# A nanobody interface with immunity protein 30

The starting design is a nanobody modelled against the helices of immunity protein 30 of a polymorphic toxin system from Micromonospora pisi. All structures and outcomes here are computed rather than measured, with a model predicting each complex and scoring its interface.

Target: MVITSFRHIVTRVGEALEAQFPGVNYEEIEPDLRSLVAVVTGHPRHTADFEEEFISLLQSDNPGKTEILQYSMHLLRWPSVRAATENLLLVSDDPRAARTFERILEAFEPDWEDRDLFADFRS

Starting nanobody: QVQLVQSGGGLVQAGGSLRLSCAASVRDFSLTFFGWYRQAPGKQRELVADILPGGLTAYADSGKGRFTISRDNAKNTVYLQMNRLKPEDTAVYYCHAFDLLDEDDHAWGQGTQVTVSS

Here is the predicted structure of the unmutated complex.
């Protein structure tokens, strides 16, 4: 049930961003990025399941994976997800995929290039 | 505990419009997922539209472009605006609610009949 809610939000964010391509309307998706993190933090007994879901998302073609992982990992800063992203970057032969992983890793730091695109993180 | 009270159905001519309402008595409206479903006689209940707590929506192909789901957090109410209605939209419409933080907390409204005459 809780994993279904997680996946539903992830899918809907991806669909919203696909419909907006090439731009991203952060105002449209950010309220449900908050909802996603609320699901995760509201179910700490399922942390391992959510770690698996975020790692699966890294390897997917979801159009929103960069934004979802940046937002979520800036707040959660989970070492498992960081390590998985670093490993994917290390073995990547595709420059576009590598750049995506780099952008996601940047969000683990207090300041990064895309931070001010998210209303919740603007100073 | 969770109660969903529907209103706004009825009989309408093809090409007309109706707005369905679903007043929700839930623990936390702001963390509640809502959907509208419909069931025609002899058919399975099907999703029409849903809306996430933050406002992202999705629509089934049958109503895309004609139907709009919305939510009003101040009134704890979810709406389905149905425009350019067709006889094939005739069904009982149900609202559905699911609390993102309570794994078993979900509910259905009582259903409201929508009949579209040709």
């Amino acid at each position: 049930m809780v994993i279904t809610s997680f996946r539903h939000i992830v899918t809907r964010v991806g669909e919203a961003l696909e419909a907006q391509f090439p731009g991203v309307n952060y105002e449209e998706i950010e309220p449900d990025l908050r909802s996603l993190v609320a699901v995760v933090t509201g179910h700490p007994r399922h942390t391992a399941d959510f770690e698996e879901e975020f790692i699966s998302l890294l390897q997917s073609d979801n159009p929103g994976k960069t934004e979802i992982l940046q937002y979520s990992m800036h707040l959660l800063r989970w070492p498992s997800v960081r390590a998985a992203t670093e490993n994917l970057l290390l073995v990547s032969d595709d420059p576009r995929a590598a750049r995506t992983f780099e952008r996601i890793l940047e969000a683990f730091e207090p300041d990064w290039e895309d931070r001010d695109l998210f209303a919740d993180f603007r100073s | 505990q969770v109660q969903l009270v529907q209103s706004g159905g009825g009989l309408v001519q093809a090409g007309g419009s109706l707005r369905l309402s679903c007043a929700a008595s839930v623990r936390d409206f702001s963390l509640t997922f809502f959907g509208w479903y419909r069931q025609a006689p002899g058919k399975q209940r099907e999703l029409v539209a849903d809306i996430l707590p933050g406002g992202l929506t999705a629509y089934a192909d049958s109503g895309k472009g004609r139907f709009t789901i919305s939510r009003d957090n101040a009134k704890n109410t979810v709406y389905l605006q149905m425009n350019r209605l067709k006889p094939e939209d005739t069904a009982v419409y149900y609202c559905h609610a699911f609390d993102l933080l309570d794994e078993d907390d979900h509910a259905w409204g009582q259903g409201t009949q929508v009949t579209v005459s040709s």

Numbering is sequential along each chain, not by an antibody scheme. The binder's CDR2 spans two target helices: D50 forms a salt bridge with target R12, L52 and L56 pack around R12 and its neighbours, and the backbone of residues 54 to 56 hydrogen-bonds to target D32. In CDR1, F33 rests on target H8, while CDR3 residues L100, L101 and E103 reach target V39, H43 and M1, respectively.

Swaps are always in the binder, and each variant is made from and compared with the baseline, the best design so far.

## CDR2 and the flanking CDR3

The first variant combines D50->G, P53->S and L56->N and scores far below the baseline. The model cannot place it reliably. It gives up the charge that pairs with target R12, a proline near target S35 and a leucine lying on target V13, and any of these losses could matter.

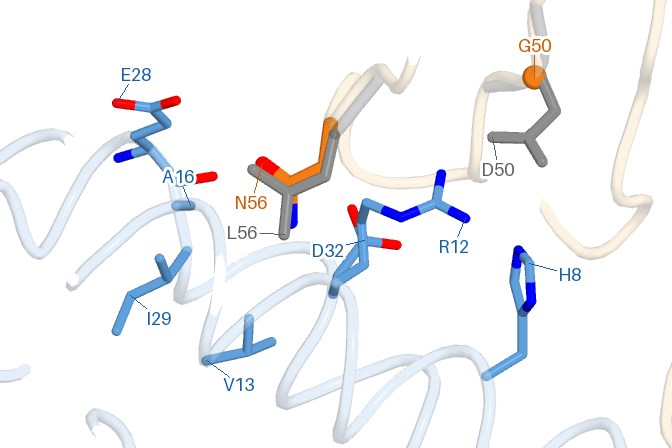
Binder swaps L56->N and D50->G overlaid on the baseline pose near target R12, V13 and D32, with old side chains gray, new ones orange and target residues blue. Dashes in these pictures mark polar contacts in a single prediction; only those that persist from model to model count as bonds in the text.

Together, L52->N, L56->N and T57->W also score far below the baseline, with no dependable pose. T57 only grazes target R12, but the leucines cover target I9, R12 and V13. Polar amides probably suit that surface poorly, although the bulky tryptophan may contribute.

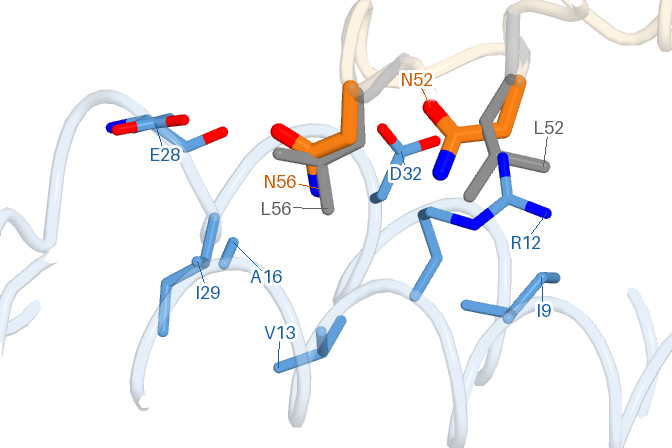
L56->N and L52->N overlaid on the baseline pose near target I9, R12 and V13.

With D104->E, the variant scores about level with the baseline, which stays in place. Neither acid makes a lasting contact with the target, so the extra methylene has little to act on.

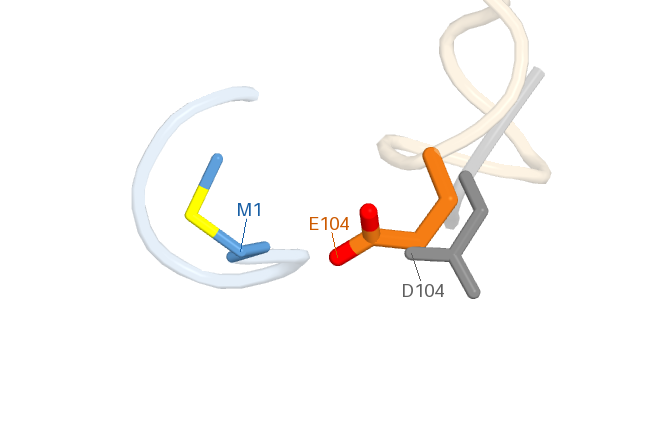
D104->E near target M1.

G54->A alone scores far below the baseline. The glycine's backbone hydrogen-bonds to target D32, whereas the alanine variant has no settled position. Glycine allows backbone angles that other residues resist, so one added methyl may distort the turn or crowd the target helix.

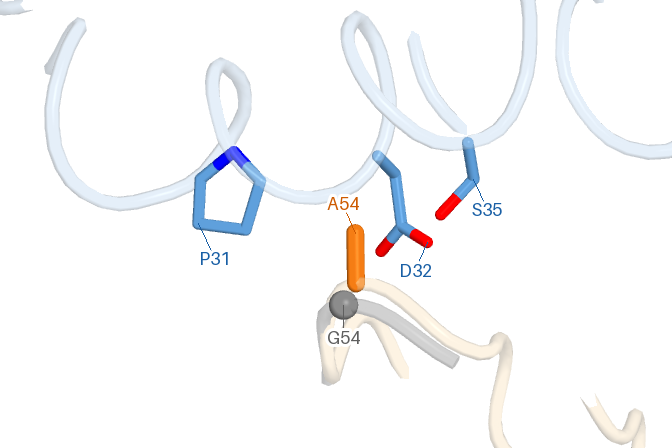
G54->A overlaid on the baseline pose beside target P31, D32 and S35.

A variant carrying P53->V, G54->A and F98->W likewise scores far below the baseline, and its placement is uncertain. P53 only brushes target D32 and S35, as F98 does target S5. Since G54->A suffices for such a drop, little can be learned about the other swaps.

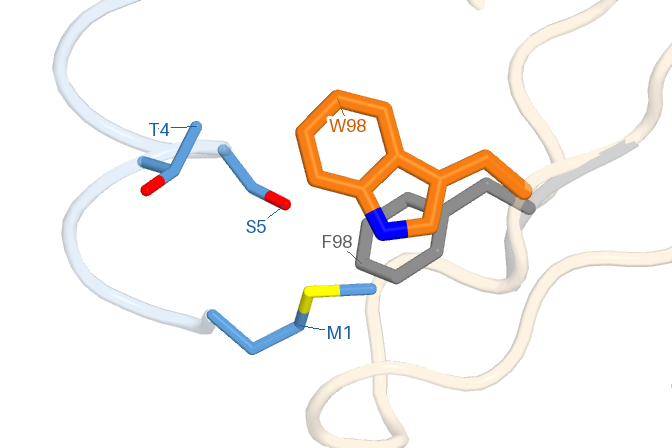
F98->W overlaid on the baseline pose near target M1, T4 and S5.

The combination T57->S, F98->V and L100->V scores above the baseline and replaces it. S57 still skims target R12, V98 loses the faint contact with target S5, and V100 keeps the hydrophobic packing on target V39. Smaller side chains may let the loops settle more closely, but no swap can be credited individually.

In this new baseline, binder L31 packs on target A38 and P53 on target S35. Binder D50 also hydrogen-bonds to target H8, and E103 to the target's N-terminal segment.

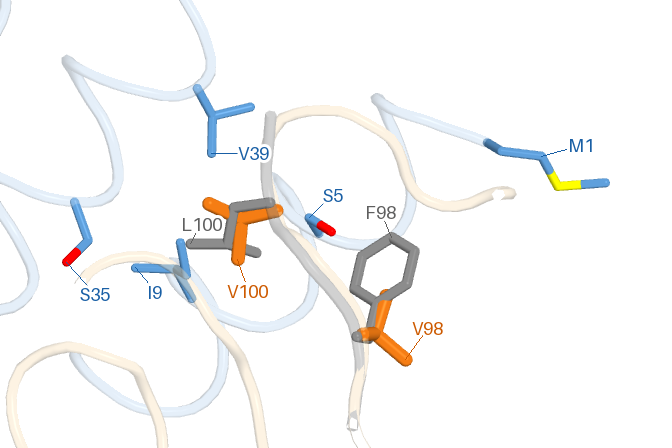
L100->V and F98->V with target S5, I9 and V39.

## The CDR2 turn and its neighbours

L56->D scores far below the new baseline. The leucine lies against target R12, V13, A16, E28 and D32, while the aspartate variant cannot be positioned with confidence. Despite the nearby arginine, an acid here probably sacrifices nonpolar packing and is repelled by target E28 and D32. The earlier asparagine variants are consistent with a need for nonpolar bulk.

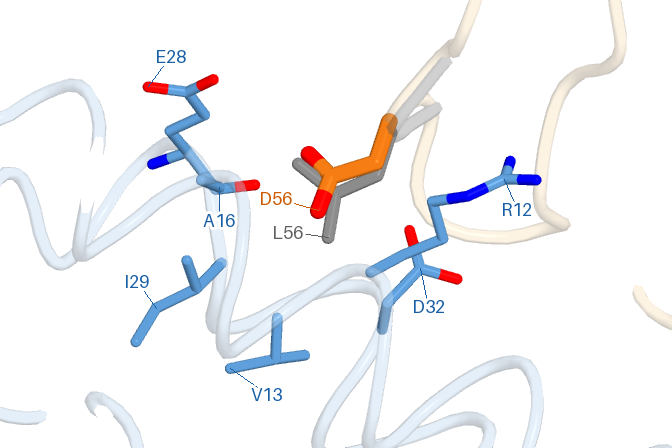
L56->D overlaid on the baseline pose among target R12, V13, E28 and D32.

Making L52->G, G54->T and G55->P at once gives a variant that scores far below the baseline and lacks a reliable pose. It removes the side chain that packs on target H8, I9, R12 and D32, and replaces both glycines that bond to target D32. Proline also has no backbone NH to donate, so several causes are plausible.

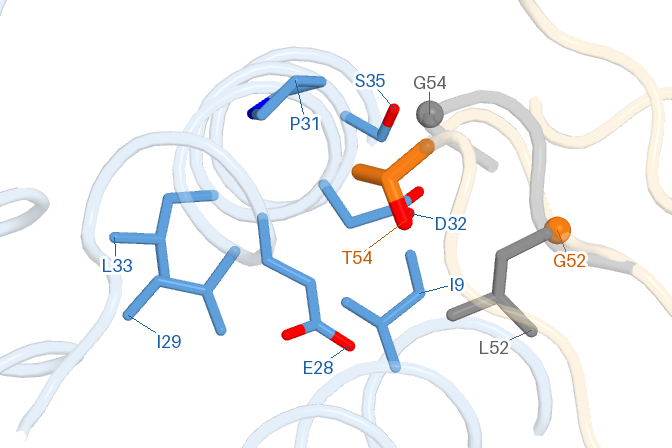
L52->G and G54->T overlaid on the baseline pose near target I9, D32 and S35.

On its own, P53->N scores far below the baseline. The proline's packing on target S35 gives way to a hydrogen bond, and binder L31 leaves target A38. The ring may hold the turn in shape, a role that a new hydrogen bond would not replace.

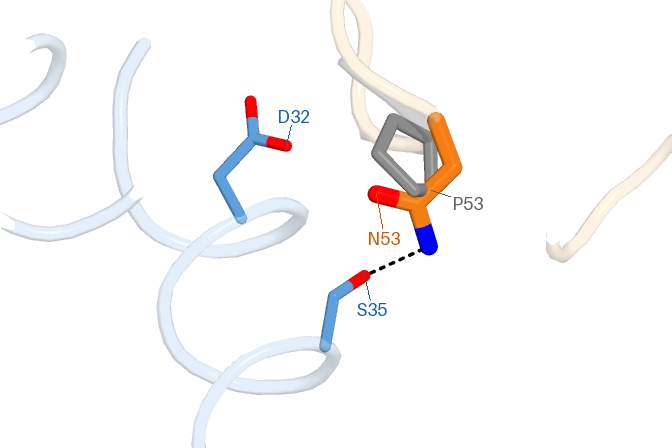
P53->N beside target D32 and S35.

The single swap D50->V scores far below the baseline as well. Valine packs on target H8 but can form neither the aspartate's hydrogen bond to it nor the salt bridge with target R12. Binder L31 again loses target A38. The missing polar bonds are the likeliest cause.

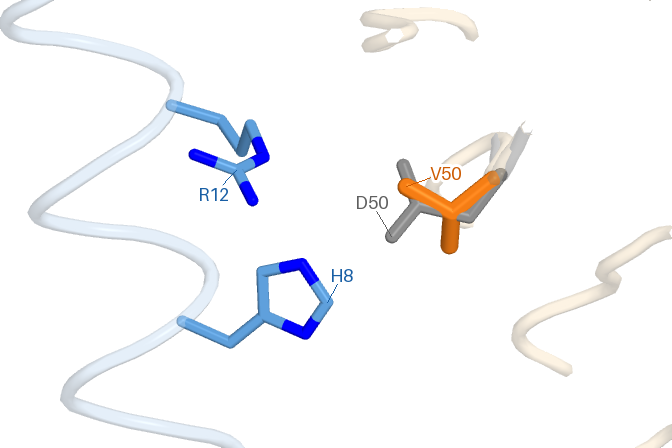
D50->V with target H8 and R12.

## CDR1 and the edges of the site

L31->Y, P53->D and A58->R jointly score far below the baseline. Y31 still packs on target A38, and D53 trades packing for a hydrogen bond to target S35. R58 keeps the alanine's contact with target R12 but brings two positive charges close together. Binder L101 takes over from V100 on target V39. Charge repulsion and loss of the proline are both plausible costs.

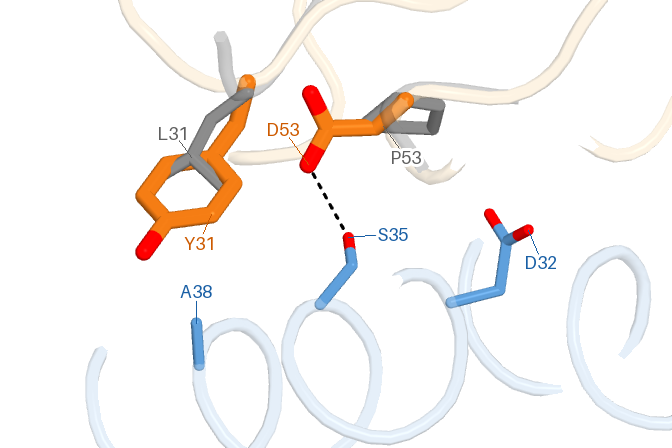
P53->D and L31->Y near target D32, S35 and A38.

The variant with L31->I, F33->L and L52->F scores far below the baseline. The original residues cover target A38, H8 and the patch around I9, respectively, and the model finds no convincing arrangement for their replacements. All remain hydrophobic, which suggests that shape matters at one or more of these positions.

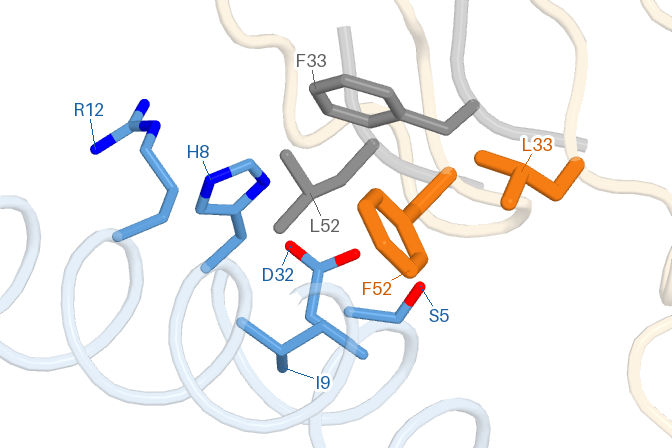
L52->F and F33->L overlaid on the baseline pose near target H8, I9 and R12.

## The target's first helix

Reversing a charge with E103->R scores far below the baseline. The glutamate packs on target M1, V2, T4 and S5, and hydrogen-bonds to the backbone of V2 and S5 and to the S5 side chain. Arginine retains only the T4 packing and a bond to S5, although binder V100 gains a backbone bond to that serine. An acid probably fits better because the start of a helix exposes NH groups and carries a partial positive charge.

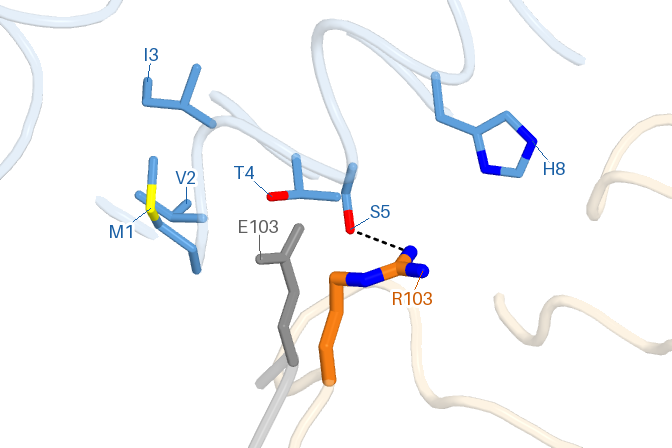
E103->R beside target M1, V2, T4 and S5.

Combining F33->M, P53->S and V98->F scores below the baseline, though less sharply. M33 keeps contact with target H8, and S53 hydrogen-bonds to target S35 where proline packed. The restored F98 just reaches target S5, and binder L31 parts from target A38. Losing the proline may again contribute, but the swaps cannot be separated.

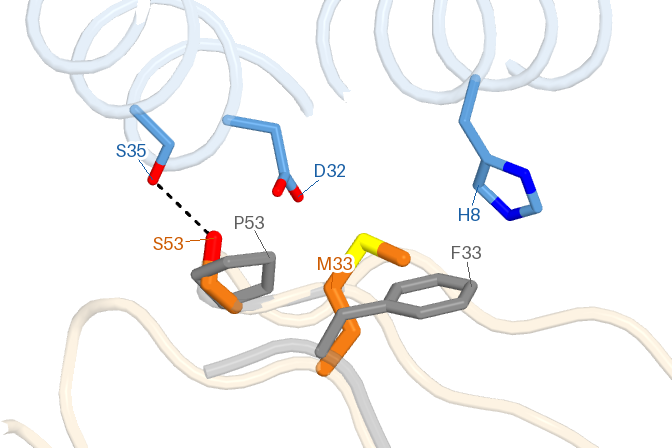
F33->M and P53->S with target H8, D32 and S35.

A58->G scores above the baseline and is carried forward. Glycine has only slight contact with target R12, on which alanine packed, while binder L56 gains packing on target I29. Removing the methyl may let CDR2 seat itself better. Binder L31 loses target A38 here too, so that contact appears dispensable.

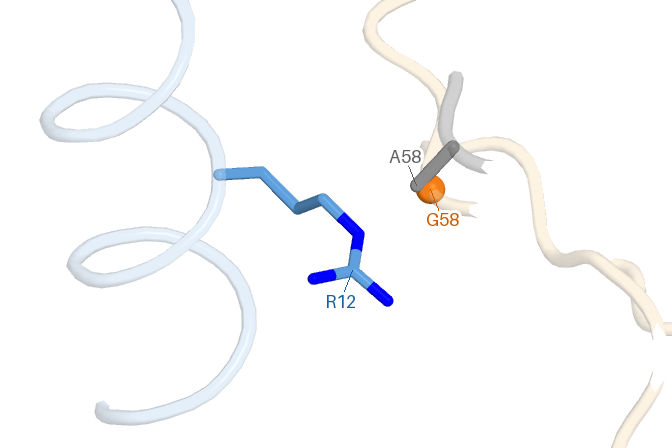
A58->G next to target R12.

With F33->R, D50->Q and E103->I, the variant scores far below this baseline and has no trustworthy pose. It puts a charge where phenylalanine packs on target S5, H8 and I9. It also removes the acids that bond to target R12 and the N-terminus, echoing the single swaps at binder positions 50 and 103.

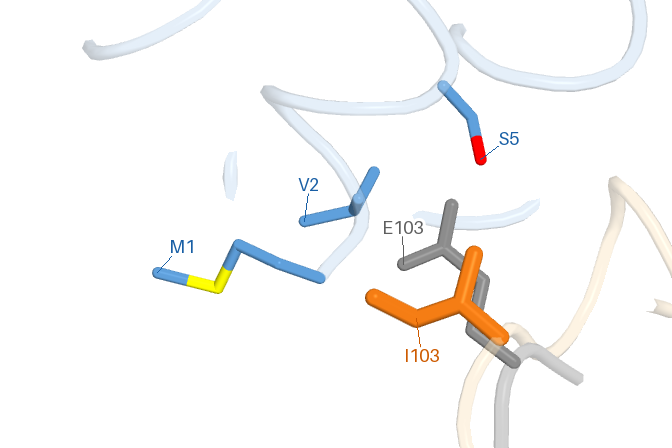
E103->I overlaid on the baseline pose near target M1, V2 and S5.

## What the target wants

The best design carries T57->S, A58->G, F98->V and L100->V. It scores above the starting nanobody, and its interface is predicted with confidence.

Final nanobody: QVQLVQSGGGLVQAGGSLRLSCAASVRDFSLTFFGWYRQAPGKQRELVADILPGGLSGYADSGKGRFTISRDNAKNTVYLQMNRLKPEDTAVYYCHAVDVLDEDDHAWGQGTQVTVSS

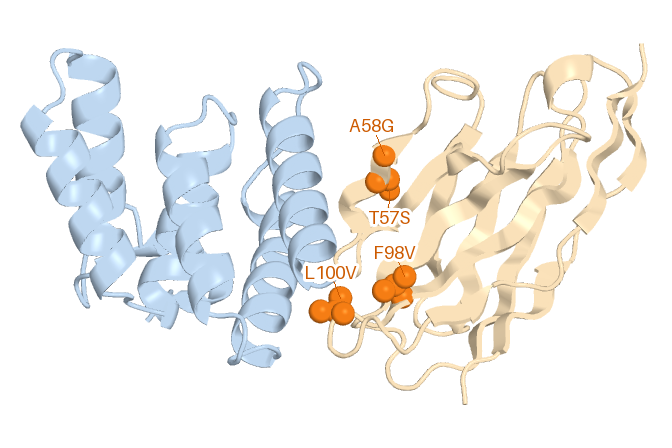
The final complex, with the target pale blue, the binder pale orange and side chains that differ from the start shown as orange spheres.

The predictions favor acids at two binder positions: D50 against target H8 and R12, and E103 at the start of the first helix. They also favor a nonpolar L56 on target V13 and I29, and a P53-G54-G55 turn that rests on target S35 and offers its backbone to target D32. Binder F33 and L52 supply hydrophobic cover for target H8 and I9, although they and G55 are changed only in combination.

Around this core, the predictions favor small side chains: glycine at binder position 58 and, as a group, S57, V98 and V100, the last packing on target V39. For predicted binding, the changes to avoid are removing either key acid, adding a side chain at position 54, placing an acid at position 56 and trading P53 for a polar residue, even one that gains a hydrogen bond.